Q: The target is Immunity protein Imm2 from Pseudomonadota, possibly a single domain of it: MTEDRVTYGEIRAWFLGSYYSYCRGKLSDKSPWTEGESEVGYAYMELENSFDMPVEKLMLEVLTLVLSAGRSSKAVEKYHLDIISELLKEIDISSALAGLPSEEAAELRTDLKVLGLY

The starting nanobody, numbered sequentially, is: QVQLQESGGGLVQAGGSLRVSCAASGRTKYVKVTAWFRQAPGKEREFLAAMRVDDDTKYGDSVRGRFTISRDYAKNSVDLQLDGLRPEDTAVYYCAASSSIWLVTREKFYKYWGQGTQVTVSS

Predicted complex (target, then binder):
């Protein structure tokens, strides 16, 4: 019995759940995007070892950069882009996108294009 | 794979200063954030300060203005200058390191730890 692959939408939901949890612990009324880098970092670090498949790890890395866009230092950006670069040596993006539901494939494709990676 | 060694602890009178140093060995290229924590008897570990490879820093609220984290490029160490010491600063001071780029304050996010150095502040 093969297990279903974790989708981009599921990774996004877990990420935002972690992010909101950290934001609520500090700021009861604020948007999850008002604290910037640290709350995104907490969510990322909570999830970074939760996924075994290279494509799942890629989705997490892409989401982290997209959600931190305009709020993170160049050191943070480079760190995640370097990880993505290594993952792309193992991943055929076209095959990975074909393995996702069509709406999630379109979302990931859009995010990859925003990052200049597709 | 990363070993951390603290040094510079000791006994000091209230109002005095100490400098603690953290030297890393092993696969140090993967260390992105170095942090200092402390633990007083019967208390949980408390975040003091962190420094990232780009020299960006973060400080704990209780020590802001009294403690200063810095990098010593000659020694390849990350140091914490402890000024205005009080008896309640008595604790074991720990160096910690993370391979993630994020400046986080919770101990669970630091994979590598030193054995600690004792700082004792007498009244």
């Amino acid at each position: 019995m093969t297990e279903d692959r974790v989708t981009y939408g599921e990774i996004r939901a877990w990420f935002l759940g972690s992010y909101y949890s950290y934001c609520r612990g500090k700021l009861s009324d604020k948007s999850p995007w008002t604290e910037g880098e640290s709350e995104v970092g907490y969510a990322y670090m909570e999830l970074e070892n939760s996924f075994d498949m290279p494509v799942e790890k890629l989705m997490l890395e892409v989401l982290t950069l997209v959600l931190s866009a305009g709020r993170s230092s160049k050191a943070v950006e480079k760190y995640h882009l370097d990880i993505i670069s290594e993952l792309l040596k193992e991943i055929d993006i076209s095959s990975a996108l074909a393995g996702l539901p069509s709406e999630e494939a379109a979302e990931l494709r859009t995010d990859l294009k925003v990052l200049g990676l597709y | 794979q990363v070993q951390l060694q603290e040094s510079g602890g000791g006994l000091v009178q209230a109002g005095g200063s100490l400098r603690v140093s953290c030297a890393a060995s092993g696969r140090t290229k993967y260390v992105k954030v170095t942090a200092w924590f402390r633990q007083a008897p019967g208390k949980e570990r408390e975040f003091l300060a962190a420094m990232r490879v780009d020299d960006d820093t973060k400080y704990g609220d209780s020590v802001r203005g009294r403690f200063t984290i810095s990098r010593d490029y000659a020694k390849n160490s990350v140091d914490l200058q402890l000024d205005g010491l009080r008896p309640e600063d008595t604790a074991v001071y720990y160096c910690a390191a993370s391979s993630s780029i994020w400046l986080v304050t919770r101990e669970k996010f630091y994979k590598y730890w030193g054995q600690g150095t004792q700082v004792t502040v007498s009244s």

A: Every structure and binding outcome here is a prediction from modelled complexes, not a measurement.

Q: How does a nanobody with p.Ile101Ala, p.Leu103Phe and p.Lys108Arg in CDR3 fare?

A: It is predicted to bind far worse, so the start remains the incumbent. Ile101 originally rests against target Ala75, Val76 and Tyr79, Leu103 grazes target Ser38, and Lys108 forms a salt bridge with target Glu46. The candidate has no reliable pose, leaving the cause unclear.

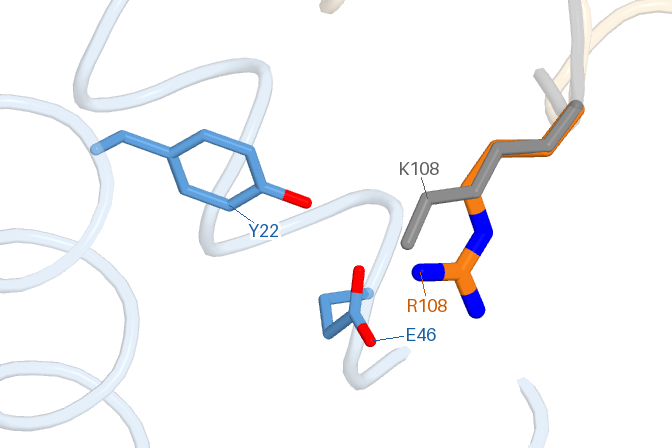
p.Lys108Arg laid onto the earlier pose near target Tyr22 and Glu46, with the old side chain gray, the new orange and target residues blue. These views use one predicted model apiece and draw its polar contacts as dashes; only those that persist from model to model count as bonds in the text.

Q: What about p.Leu103Phe, p.Val104Thr and p.Lys108Arg?

A: This candidate is predicted to bind better and becomes the incumbent. Phe103 reaches target Trp33, while Thr104 keeps valine's contact with target Met45 but not Tyr42. Arg108 retains the salt bridge and hydrogen-bonds to target Tyr42, which binder Thr105 stops doing. Aromatic packing and arginine's longer reach may help, but no replacement is isolated.

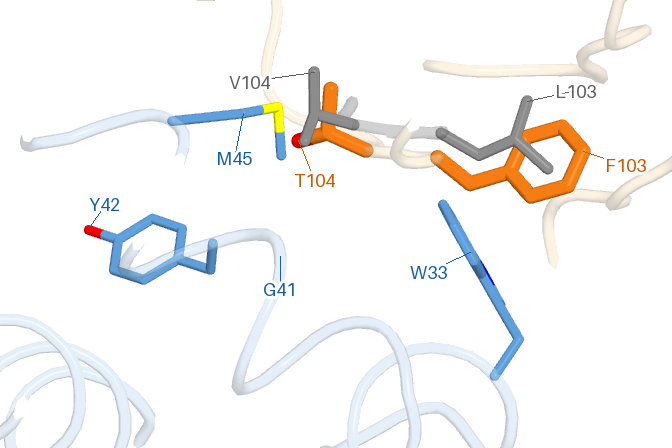
p.Val104Thr and p.Leu103Phe with target Trp33, Gly41, Tyr42 and Met45.

Q: And p.Ser99Ile, p.Ser100Pro and p.Arg108Tyr?

A: Predicted binding is much worse. Pro100 preserves serine's contact with target Met45, but position 99 loses its backbone hydrogen bond to target Tyr79. Uncharged Tyr108 makes no lasting contact, giving up arginine's bonds to target Tyr42 and Glu46.

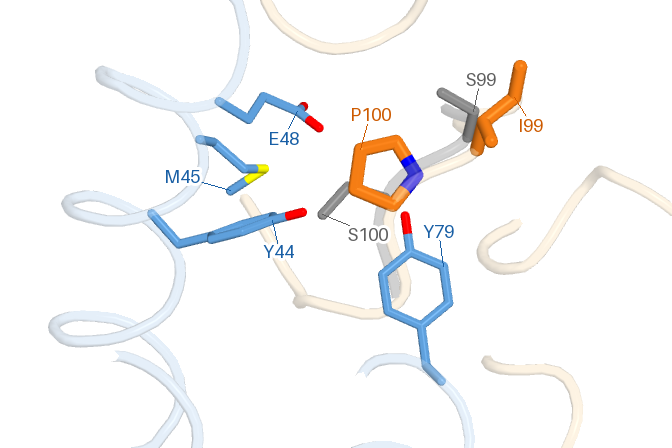
p.Ser100Pro and p.Ser99Ile with target Tyr44, Met45, Glu48 and Tyr79.

Q: What does p.Thr104Phe do alone?

A: It is predicted to be very harmful. Thr104 sits against target Met45, and with phenylalanine no dependable pose emerges. The ring may be too bulky there.

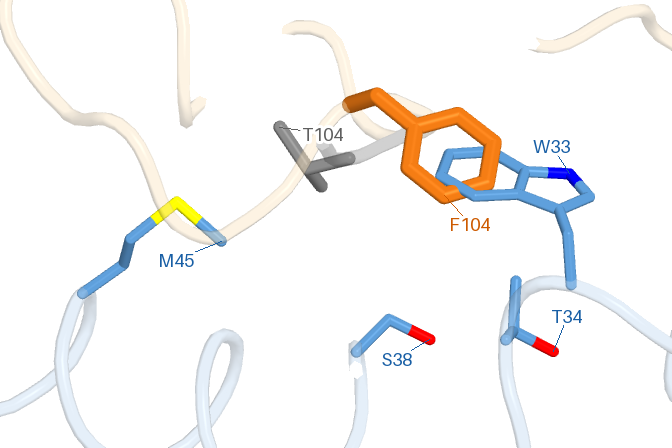
p.Thr104Phe laid onto the earlier pose near target Trp33, Thr34, Ser38 and Met45.

Q: And p.Thr105Trp?

A: This replacement is predicted to be helpful and is carried forward. Threonine touches target Trp33; tryptophan covers both Pro32 and Trp33 and hydrogen-bonds to Glu37. Its broad ring and NH donor plausibly suit this target loop. Binder Asp61 also gains hydrogen bonds to target Thr34.

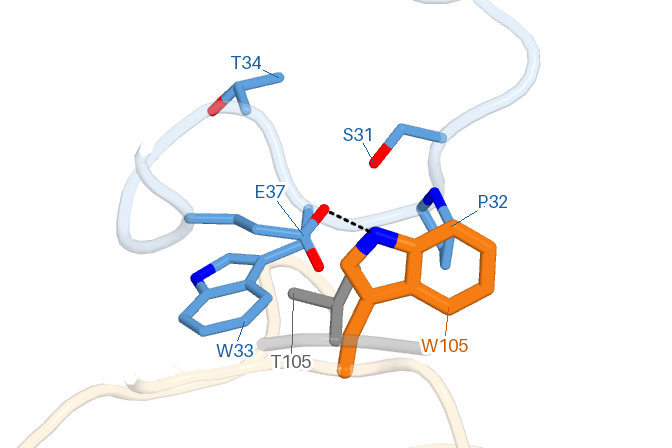
p.Thr105Trp with target Ser31, Pro32, Trp33, Thr34 and Glu37.

Q: What about p.Arg52Leu in CDR2, with p.Ile101Ala and p.Trp105Pro?

A: The candidate is predicted to bind better and takes over as incumbent. Leu52 loses arginine's hydrogen bond to target Ser73, Ala101 keeps target Val76 and Tyr79 but not Ala75, and Pro105 simply rests against target Glu37. Meanwhile, binder Phe103 gains target Thr34 and Gly36, and binder Trp102 gains target Ser72.

With so much lost, contacts alone don't explain the improvement; proline may help shape CDR3. Ala101 also appears in the first candidate, so its effect probably depends on context.

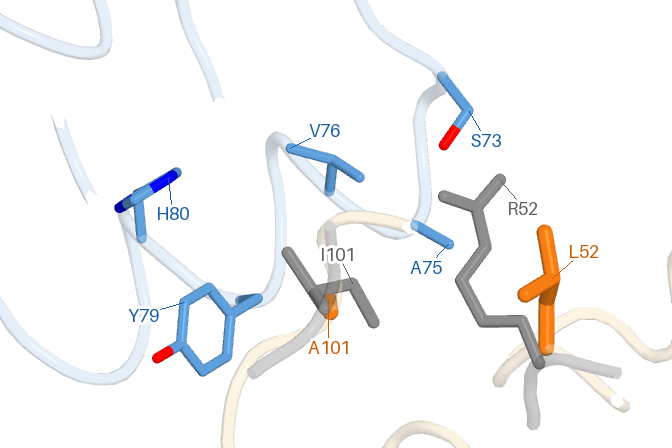
p.Ile101Ala and p.Arg52Leu with target Ser73, Ala75, Val76, Tyr79 and His80.

Q: How do p.Arg106Gln, p.Arg108Lys and p.Phe109Ala compare?

A: Together they are predicted to be very harmful. Gln106 only brushes target Glu37 and Tyr42, where arginine makes a salt bridge and a hydrogen bond, respectively. Lys108 still pairs with target Glu46 but loses the incumbent's hydrogen bond to Tyr22. Ala109 largely vacates phenylalanine's patch on target Tyr42, Met45 and Glu46. Both charge pairing and nonpolar cover diminish.

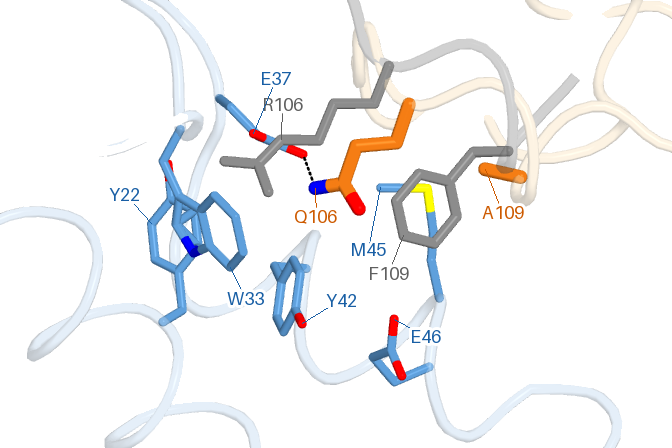
p.Arg106Gln and p.Phe109Ala with target Tyr22, Trp33, Glu37, Tyr42, Met45 and Glu46.

Q: And p.Ser99Thr, p.Phe103Gln and p.Arg108Glu?

A: That combination is predicted to bind far worse, and its placement is uncertain. Glu108 might repel target Glu46, arginine's partner, but the changes at binder Ser99, beside target Tyr79, and at Phe103 could also matter.

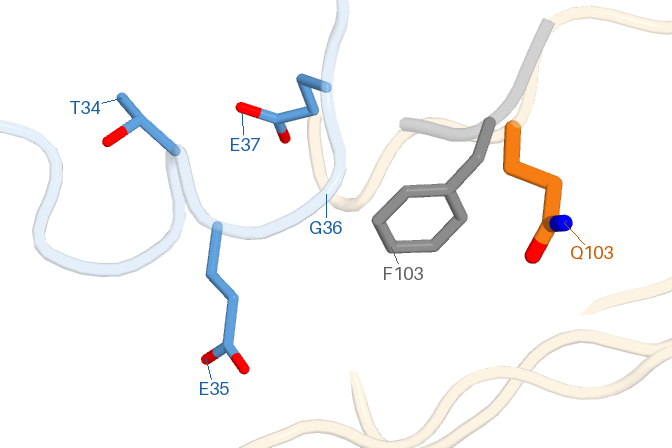
p.Phe103Gln with target Thr34, Glu35, Gly36 and Glu37.

Q: What happens with just p.Phe103Asn?

A: Much worse binding is predicted. Phenylalanine lies across target Thr34, Gly36 and Glu37, whereas asparagine offers a hydrogen bond to the Gly36 backbone. That bond apparently cannot replace the ring's broad contact.

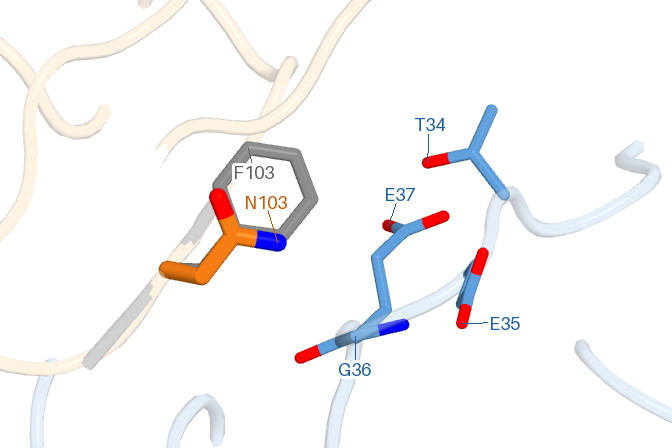
p.Phe103Asn with target Thr34, Glu35, Gly36 and Glu37.

Q: What of p.Ser99Ala, p.Thr104Gln and p.Phe109Asn?

A: This candidate is predicted to bind far worse. Ala99 loses the backbone hydrogen bond to target Tyr79. Gln104 still touches target Tyr42 and Met45 but lacks the hydrogen bond Thr104 now makes to Tyr42. Asn109 retains only target Met45. Any of these losses could contribute.

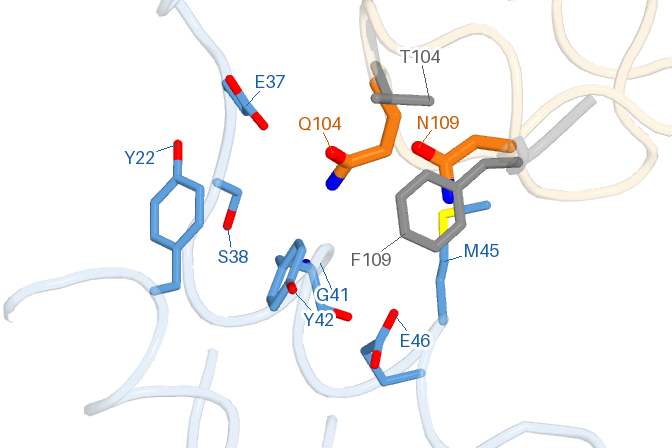
p.Thr104Gln and p.Phe109Asn with target Tyr22, Glu37, Ser38, Gly41, Tyr42, Met45 and Glu46.

Q: And p.Ala101Asp?

A: It is predicted to be very harmful. Alanine nestles against target Val76 and Tyr79; with aspartate, the nanobody adopts a different pose, and residue 101 makes a backbone hydrogen bond to target Gly17. The original nonpolar patch probably disfavors a charge.

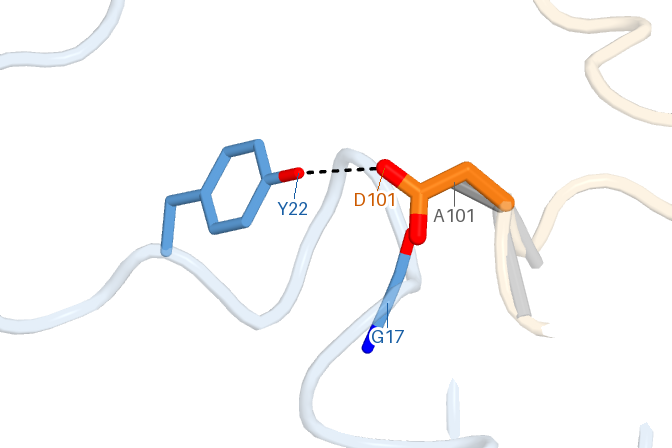
p.Ala101Asp near target Gly17 and Tyr22, with the old binder laid onto the new pose.

Q: How about p.Thr104Trp, p.Pro105Ala and p.Arg106Trp?

A: Predicted binding is far worse, with no trustworthy pose. In the incumbent, these positions engage target Glu37, Tyr42 and Met45. Large rings may crowd that surface, and Trp106 cannot form arginine's salt bridge.

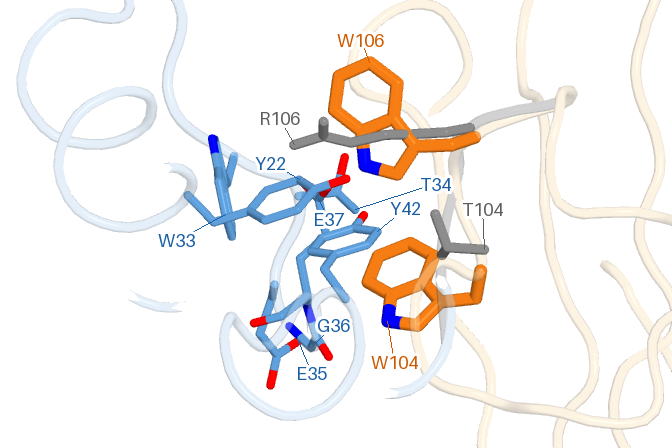
p.Arg106Trp and p.Thr104Trp laid onto the earlier pose near target Tyr22, Trp33, Glu37 and Tyr42.

Q: And p.Ser99Asn, p.Thr104Val and p.Phe109Trp?

A: These are predicted to be very harmful together, and the new contacts are uncertain. Valine lacks threonine's hydroxyl for target Tyr42, and tryptophan may overfill phenylalanine's place on the same helix. The part Asn99 plays is unknown.

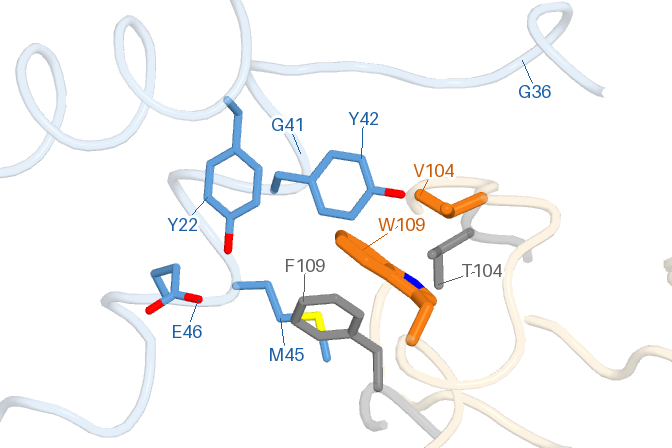
p.Phe109Trp and p.Thr104Val with target Tyr22, Gly36, Gly41, Tyr42, Met45 and Glu46.

Q: What does p.Phe103Lys do?

A: The candidate is predicted to bind much worse and finds no convincing pose. Despite target Glu37 nearby, a flexible, positive side chain seems a poor substitute for a flat ring against this loop.

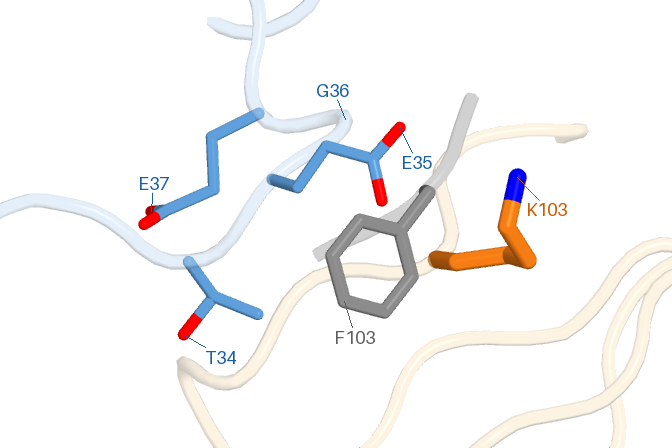
p.Phe103Lys laid onto the earlier pose near target Thr34, Glu35, Gly36 and Glu37.

Q: And p.Thr104Ile?

A: Far worse binding is predicted. Isoleucine keeps contact with target Tyr42 and Met45, but the hydrogen bond to Tyr42 disappears, and binder Trp102 loses target Met45. This suggests that threonine's hydroxyl, its compactness or both matter.

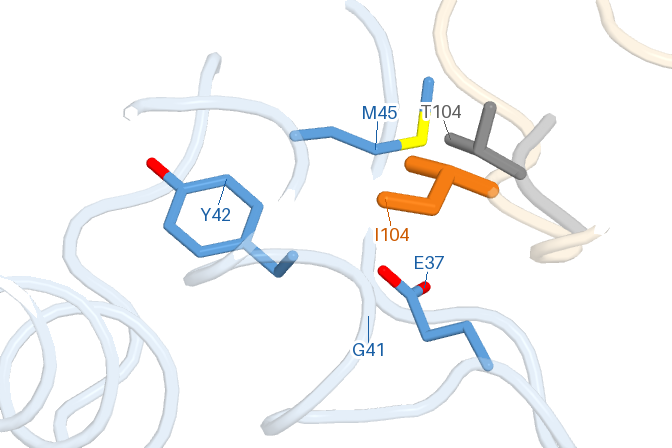
p.Thr104Ile with target Glu37, Gly41, Tyr42 and Met45.

Q: What about p.Lys58Leu in CDR2, with p.Ala101Phe and p.Phe103Leu?

A: The set is predicted to be very harmful, and no reliable complex emerges. It removes the binder's positive charge beside target Glu35, adds bulk at target Val76 and Tyr79, and takes the ring off the target loop. Their effects cannot be separated.

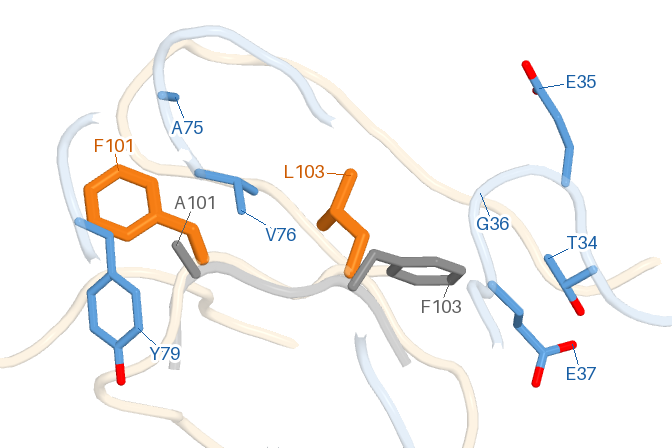
p.Ala101Phe and p.Phe103Leu laid onto the earlier pose near target Thr34, Gly36, Glu37, Val76 and Tyr79.

Q: And p.Thr104Phe, p.Arg106Val and p.Arg108Tyr?

A: This candidate is predicted to bind far worse, with its pose unresolved. Neither Val106 nor Tyr108 can form the arginines' salt bridges to target Glu37 and Glu46, and Phe104 again puts a ring where a small residue sits.

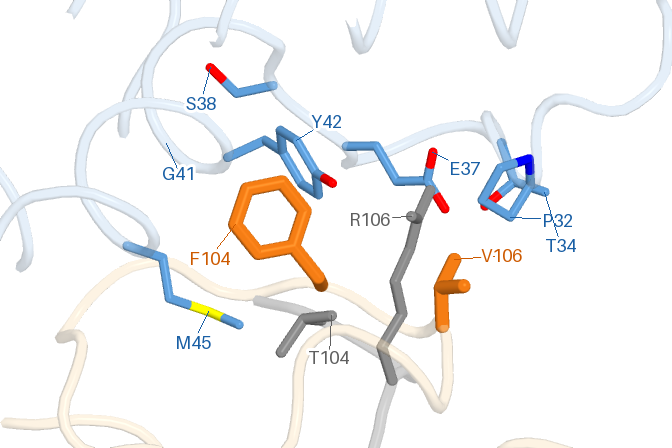
p.Thr104Phe and p.Arg106Val with target Pro32, Thr34, Glu37, Ser38, Gly41, Tyr42 and Met45.

Q: Which design is best overall?

A: The incumbent, carrying p.Arg52Leu, p.Ile101Ala, p.Leu103Phe, p.Val104Thr, p.Thr105Pro and p.Lys108Arg. It is predicted to bind far better than the start, with a confidently modelled interface: QVQLQESGGGLVQAGGSLRVSCAASGRTKYVKVTAWFRQAPGKEREFLAAMLVDDDTKYGDSVRGRFTISRDYAKNSVDLQLDGLRPEDTAVYYCAASSSAWFTPRERFYKYWGQGTQVTVSS

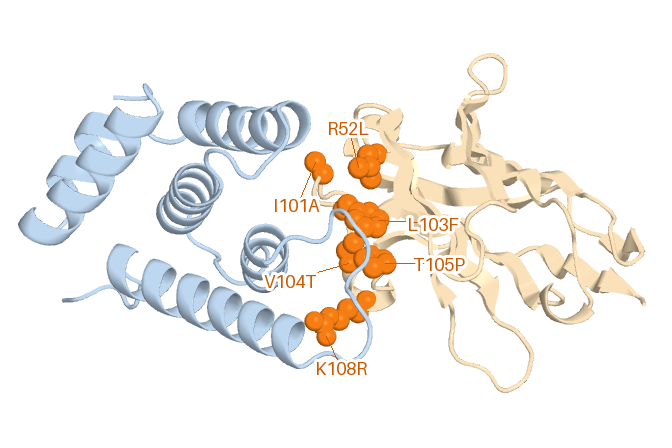
The whole final complex, with the target pale blue, the binder pale orange and side chains that differ from the start as orange spheres.

Q: What does this target want from a binder?

A: The predictions favor an interface carried by CDR3. Binder Trp102, never replaced, lies between the target helices bearing Met45 and Val76 and hydrogen-bonds to target His80. Single replacements support an aromatic ring at binder position 103 against target Thr34 to Glu37, a small hydroxyl-bearing residue at 104 beside target Tyr42, and an uncharged residue at 101 against target Val76 and Tyr79. Position 105 is more permissive: tryptophan improves on threonine, and proline serves in the best combination.

Less directly, grouped replacements favor keeping binder Ser99 by target Tyr79, Phe109 over target Tyr42 and Met45, and Arg106 and Arg108 opposite target Glu37 and Glu46. The predictions argue against aspartate at 101, polar or charged substitutes for Phe103, larger residues at 104, and giving up those salt bridges.